Tuning a nanobody against SsgA

The nanobody covers a patch of the sporulation protein SsgA made of two helical stretches and a short piece of strand, where nonpolar side chains lie among glutamates and arginines. Every structure and binding outcome here comes from computation, and none from measurement.

The target sequence is: MEATIEEEIDLRLVLSPDNGITVPARLRYRTDDPYAVHVSFHIHSDTPVHWTFARELLIEGVFRPCGQGDVRVWPTRHAAQPVVCLALSSPDGDALLETPTVTVSSWLERTLRAVPPGGEAGLLGIEEGLEALLSPES

The starting nanobody is: QLQLVESGGGLVQAGGSMRLSCAASGTISDMYMGWHRQAPGKQRELVAKILRSITYYDDSVKGRFTISRDNTKNTVYLQMNSLKVEDTAVYYCAAQSDYDDDAEYWGQGTQVTVSS

Folding the sequences together gives this model.
Amino acid sequence: MEATIEEEIDLRLVLSPDNGITVPARLRYRTDDPYAVHVSFHIHSDTPVHWTFARELLIEGVFRPCGQGDVRVWPTRHAAQPVVCLALSSPDGDALLETPTVTVSSWLERTLRAVPPGGEAGLLGIEEGLEALLSPES
Amino acid sequence: QLQLVESGGGLVQAGGSMRLSCAASGTISDMYMGWHRQAPGKQRELVAKILRSITYYDDSVKGRFTISRDNTKNTVYLQMNSLKVEDTAVYYCAAQSDYDDDAEYWGQGTQVTVSS
Repeated sequence: MEATIEEEIDLRLVLSPDNGITVPARLRYRTDDPYAVHVSFHIHSDTPVHWTFARELLIEGVFRPCGQGDVRVWPTRHAAQPVVCLALSSPDGDALLETPTVTVSSWLERTLRAVPPGGEAGLLGIEEGLEALLSPES
Repeated sequence: QLQLVESGGGLVQAGGSMRLSCAASGTISDMYMGWHRQAPGKQRELVAKILRSITYYDDSVKGRFTISRDNTKNTVYLQMNSLKVEDTAVYYCAAQSDYDDDAEYWGQGTQVTVSS
């Protein structure tokens, strides 16, 4: 079973404390890669920037600061609106991105309806996952 | 001025199940809602939080407890399964409009006692 849950959203790319720009982005979740989320956006060229990281990291980042190394996620406010921040670091540069909490949580809800928390391992074992779904006891 | 009232606590044997309810006096649909507990001689600790349908659990209860909500009834639930003696505590419902750790509103608490 393969499904893709995707949504085009606007991210705010933070350039300075008082300055940011809106960048269109695509959020993607695939049930054949059930532990990961994919984010792509364009900054300066026709070639998009792609990032892949744990879905659990994004979920946890709705509730508290989390992550280490290249990807950090935390909740905060921008102009009194709840937002989720995403800090991405690479050898090619760093990006600080914001999106309203309602936007990212709405998309995460769609991914969680497709693959509930703890259901990811079952999809990697297709036979075991199918047996669980077809079981009379669920 | 939101008021929270817990119910459903009591005595249960280890391995058993119990469901707590938290009735709110007003709309909770946009709030972080959560359950905390305080065992004798310990500090109050987070058990679970919910925002919309996204949930977060302390490691000690993950897989055993389920938080849920019914916005039409302004009610939050905590389903507790596979209860252990260590789960004995006063359980508090909490609400906050922000991600901060400090809850804005607390219930009075309901005692849960798990006997061996």

Residues are numbered sequentially along each chain, without an antibody scheme. The binder's CDR1 and CDR2 gather around target F63, CDR2 also reaches target E109, and CDR3 lies against the target strand from P75 to R77. Each step mutates the best design so far, called the parent, which is replaced only when a variant improves on it.

We first evaluate R52H with D98Y. This binder is predicted to bind more weakly than the parent. Binder R52 in CDR2 and D98 in CDR3 form salt bridges with target E109 and R77, respectively. Losing both charges may be the cost, but the variant cannot be placed reliably, and neither mutation can be blamed alone.

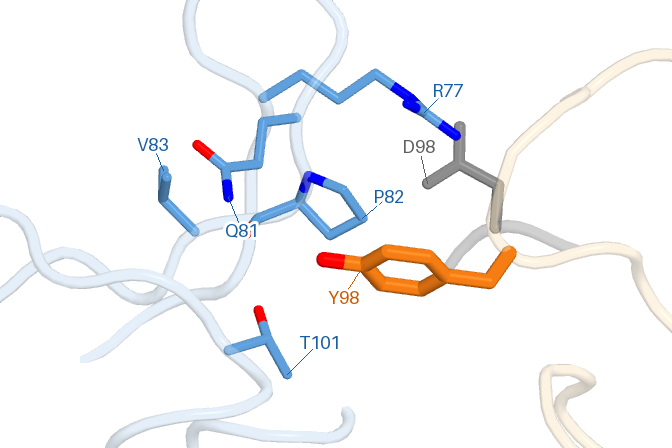
D98Y is laid onto the parent's pose near target R77, P82 and T101, with the old side chain gray, the new one orange and the target's residues blue. Here and below, any dashes link polar atoms that lie close in one sampled model; the text goes by what most predictions agree on, which may be fewer bonds.

Applied to the parent, S53D with Y56L is predicted to be binding-neutral. In CDR2, aspartate keeps serine's backbone hydrogen bond to target E109 but brings like charges together. Leucine retains tyrosine's contact with target F63 while losing E60 and R64. The contacts do not explain why this costs so little.

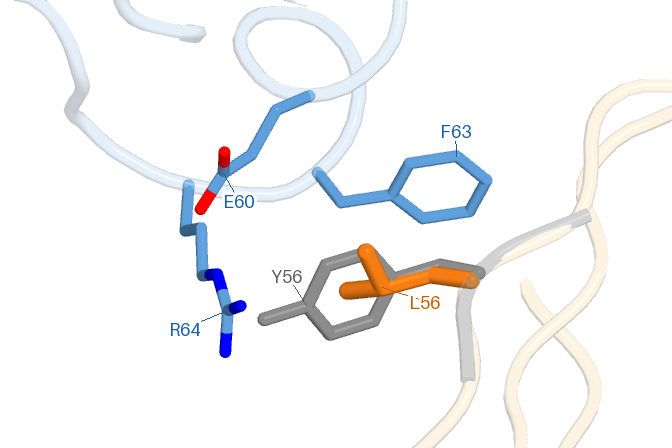
Y56L is shown with target E60, F63 and R64.

The binder is changed by R52K, with no net effect expected on binding. Lysine rests against target E109 without arginine's salt bridge, suggesting that this bridge is dispensable.

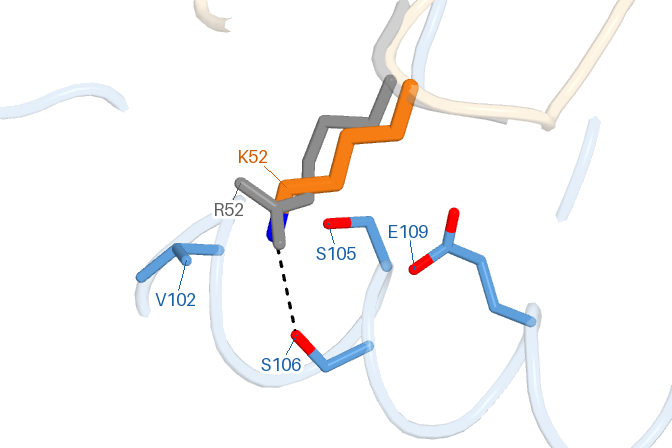
R52K is shown with target S105, S106 and E109.

Let's talk about S53R. It hurts predicted binding. Binder S53 hydrogen-bonds to target E109 through both backbone and side chain. Arginine might seem a natural partner for glutamate, but it loses both bonds and approaches target R113, whose positive charge probably repels it.

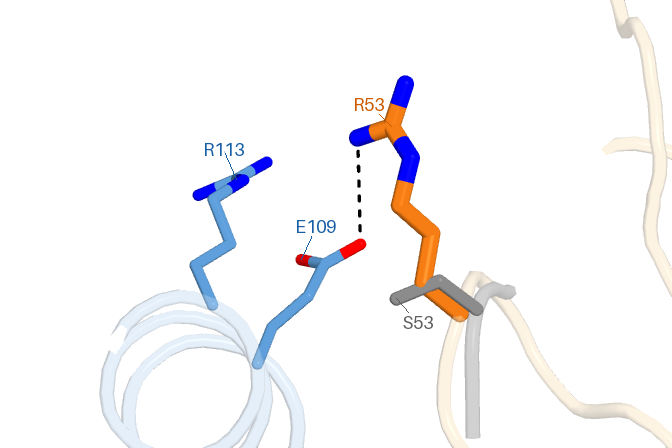
S53R is shown with target E109 and R113.

We evaluate L51F with R52I. This binder is expected to bind about as strongly as the parent. In CDR2, phenylalanine extends leucine's contact with target F63 to V62, P82 and T101, while isoleucine trades the salt bridge for packing against target T101 and V102. Binder S53 loses its backbone hydrogen bond, and binder Y56 its packing against target R64. Gains and losses may cancel.

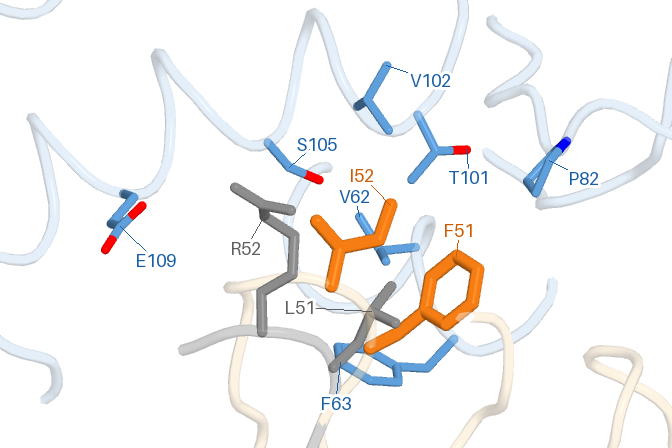
L51F and R52I are shown with target V62, F63, T101 and E109.

Applied to the parent, T55V is computed to be binding-neutral. Threonine and valine are similar in shape, and at this CDR2 position both only graze target I59 and F63, so the hydroxyl probably contributes little.

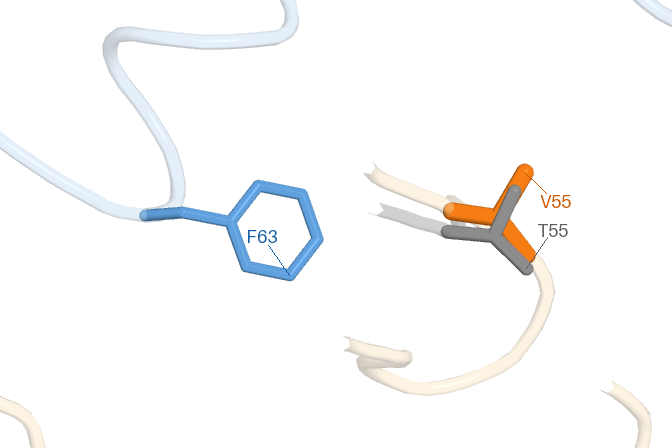
T55V is shown with target F63.

The binder is changed by Y32H, and what follows is a predicted impairment. In CDR1, Y32 lies against target F63 and hydrogen-bonds to the backbone of target V62. The shorter histidine may not reach as far, although the variant's pose is too uncertain to tell.

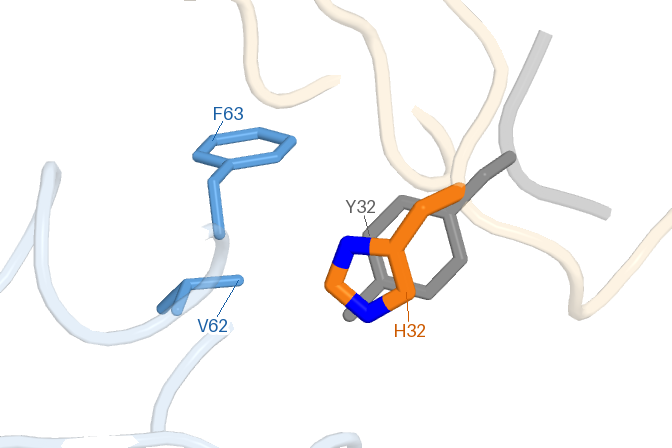
Y32H is shown with target V62 and F63.

Consider R52L with S53T. The pair hurts modelled binding. Both original residues engage target E109. Leucine cannot form a salt bridge, and threonine's extra methyl might disturb the hydrogen bonds, but no dependable structure emerges and the two effects cannot be separated.

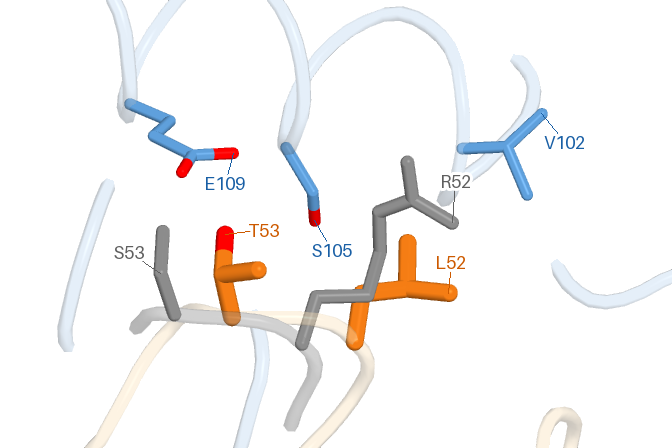
R52L and S53T are shown with target V102, S105 and E109.

We evaluate Y56H. Predicted binding is about as strong as the parent's. Histidine still lies against target F63 and R64, and hydrogen-bonds to E60 instead of R64. Binder R52 gains contact with target S105, while binder I54 loses target E109. The smaller ring seems an adequate substitute.

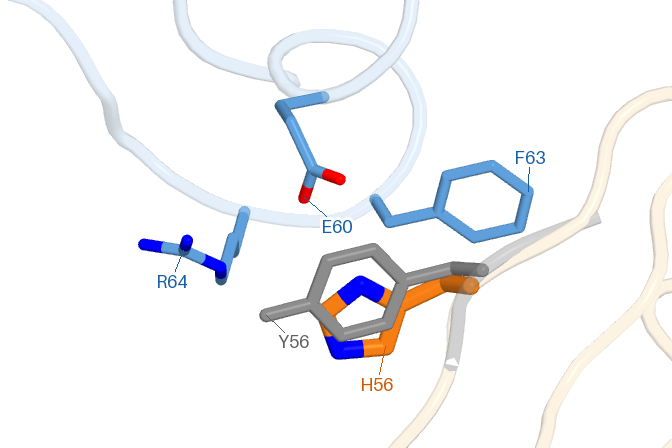
Y56H is shown with target E60, F63 and R64.

Applied to the parent, I54L favors predicted binding. This CDR2 residue sits between the two helical stretches. Leucine keeps target F63, S105 and L108, and exchanges contact with E109 for V62. Moving the branch one carbon outward probably fits this largely nonpolar spot better. I54L is carried forward.

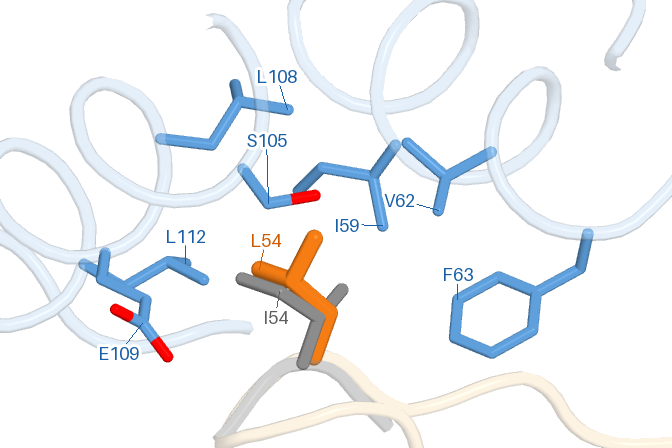
I54L is shown with target V62, F63, S105 and L108.

The binder is changed by L54I with D101P, and the computed result is impairment. Isoleucine gives up target V62 and L108 for E109 and L112, and binder Y99 loses target T76. Binder position 101, in CDR3, makes no lasting contact either way. Given the previous step, the return to isoleucine is the likelier cause, though proline could affect the loop.

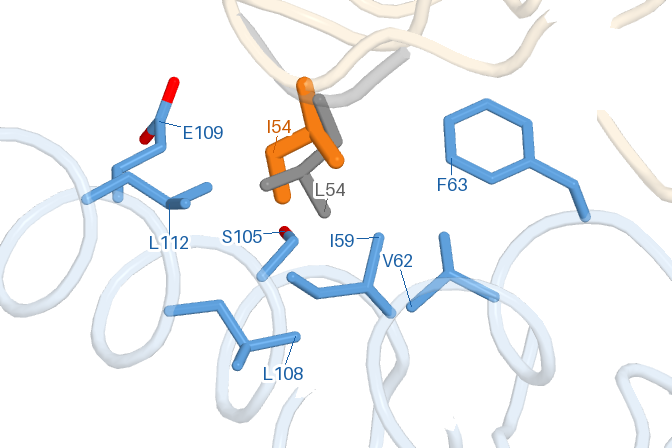
L54I is shown with target V62, L108, E109 and L112.

Let's talk about Y99W. It is predicted to help binding. Tryptophan lies against target P75 and T76 just as tyrosine does, and its larger ring may cover the strand more fully. Elsewhere, binder R52 gains target S105 and S106, and binder L54 gains target L112. Y99W joins the parent.

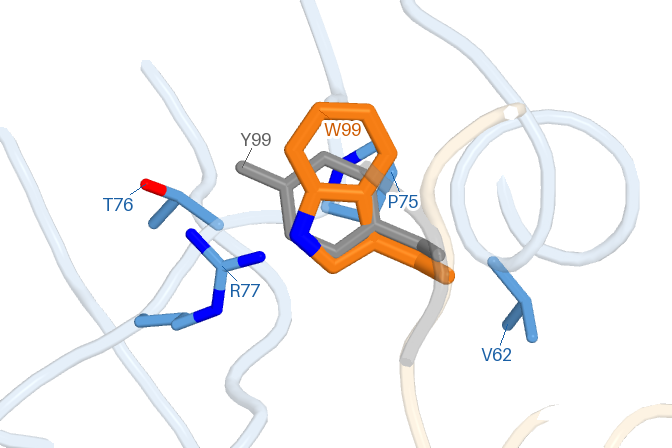
Y99W is shown with target P75, T76 and R77.

We evaluate Y32M with I50S. This binder is expected to bind more weakly than the parent. Methionine keeps target F63 but loses both the packing and the hydrogen bond at target V62. Binder position 50, in CDR2, only brushes the target before and after. The contacts just gained by binder R52 and L54 also go. A new hydrogen bond from R52 to target S106 and a salt bridge from binder K62 to target E56 apparently do not compensate. Either mutation could contribute.

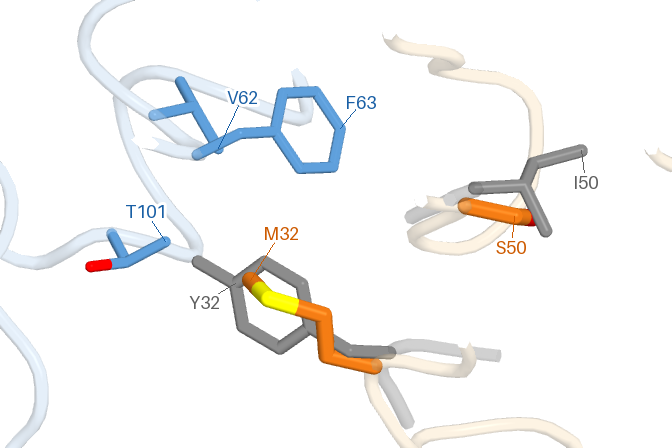
Y32M and I50S are shown with target V62, F63 and T101.

Applied to the current parent, Y32H strongly disfavors predicted binding. Histidine scarcely reaches target V62, losing the backbone hydrogen bond and the contact with target F63. Binder R52 and L54 again shed their added packing, while the binder's K62 bridge reappears. Tyrosine's reach seems to matter.

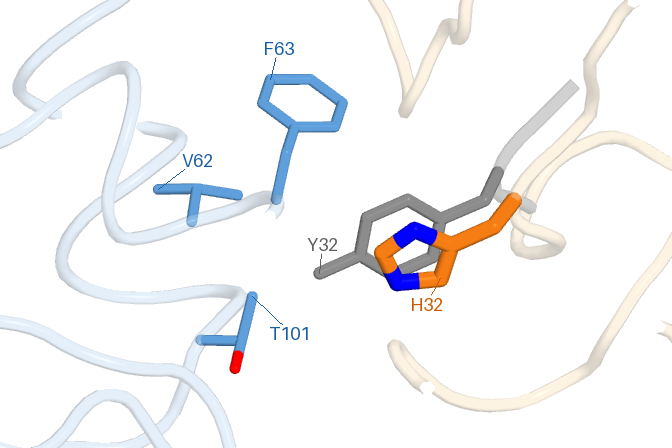
Y32H is shown with target V62, F63 and T101.

The binder is changed by Y32K, and modelled binding is impaired. Lysine keeps the hydrogen bond to the target V62 backbone but loses the ring's packing against V62 and F63. The same losses at binder R52 and L54 recur, alongside new polar contacts from binder K49, Y56 and K62. Together, the variants suggest that position 32 needs both packing and a hydrogen bond.

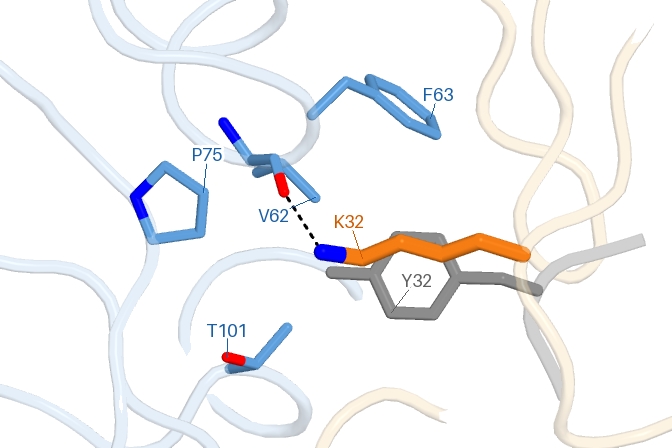
Y32K is shown with target V62, F63 and P75.

Consider L51Y with D100S. The pair helps predicted binding. Where leucine touches only target F63, tyrosine adds V62, T101 and S105. In CDR3, serine gives up the salt bridge that D100 makes with target R77 in this parent, while binder W99 gains target F63 and R77. The added packing of binder R52 and L54 disappears here too, so it seems inessential. Broader aromatic contact may explain the gain, but neither mutation is tested alone. Both are carried forward.

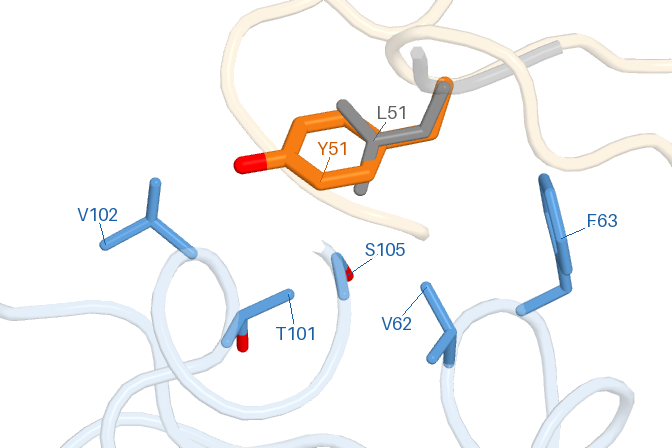
L51Y is shown with target V62, F63, T101 and S105.

We evaluate Y56W. This binder is predicted to bind about as strongly as the parent, which stays. Tryptophan covers target F63 and R64 but loses the E60 contact and the R64 hydrogen bond. Every residue tried here touches F63, which may be enough.

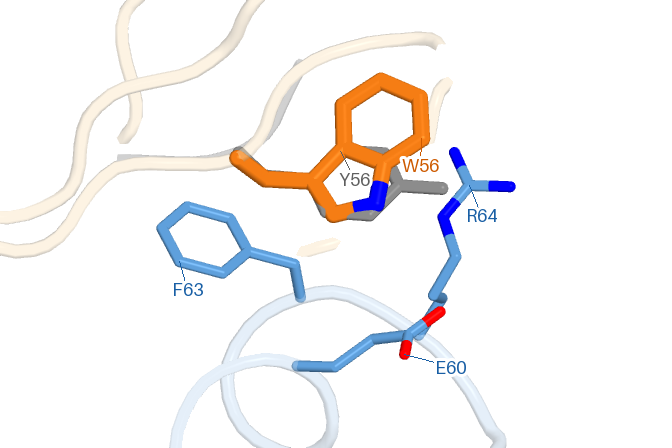
Y56W is shown with target E60, F63 and R64.

The best design overall carries L51Y, I54L, Y99W and D100S. Its interface is modelled with confidence, and its predicted binding is far better than that of the start.

Its sequence is: QLQLVESGGGLVQAGGSMRLSCAASGTISDMYMGWHRQAPGKQRELVAKIYRSLTYYDDSVKGRFTISRDNTKNTVYLQMNSLKVEDTAVYYCAAQSDWSDDAEYWGQGTQVTVSS

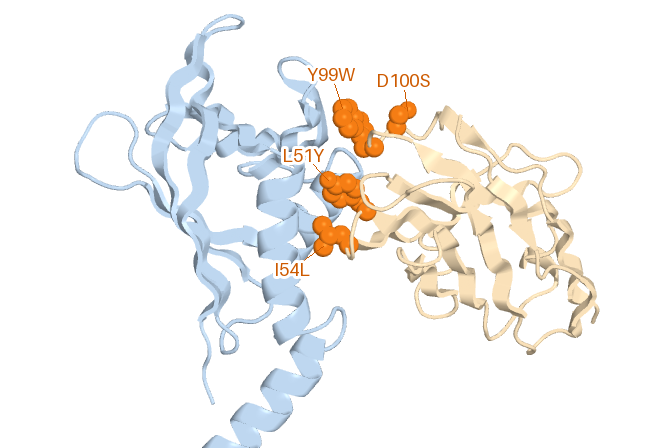
The final complex is shown with the target pale blue, the binder pale orange and the side chains that differ from the start as orange spheres.

The predictions favor a binder that surrounds target V62 and F63 with aromatic and nonpolar side chains. At binder position 32 they favor tyrosine, which both packs and reaches the target backbone, and at 54 leucine over isoleucine. Tryptophan is preferred at 99, against the target strand, and tyrosine at 51 is favored in combination with serine at 100.

Around this center, the favored design keeps a small hydrogen-bonding serine at 53 for target E109, with binder R52 and D98 pairing with target E109 and R77, though neither bridge is shown to be essential by itself. Binder positions 55 and 56 tolerate the substitutions tried. The predictions argue against arginine at 53, against removing the charges at 52 and 98 together, and above all against replacing tyrosine at 32 with a side chain that cannot do both of its jobs.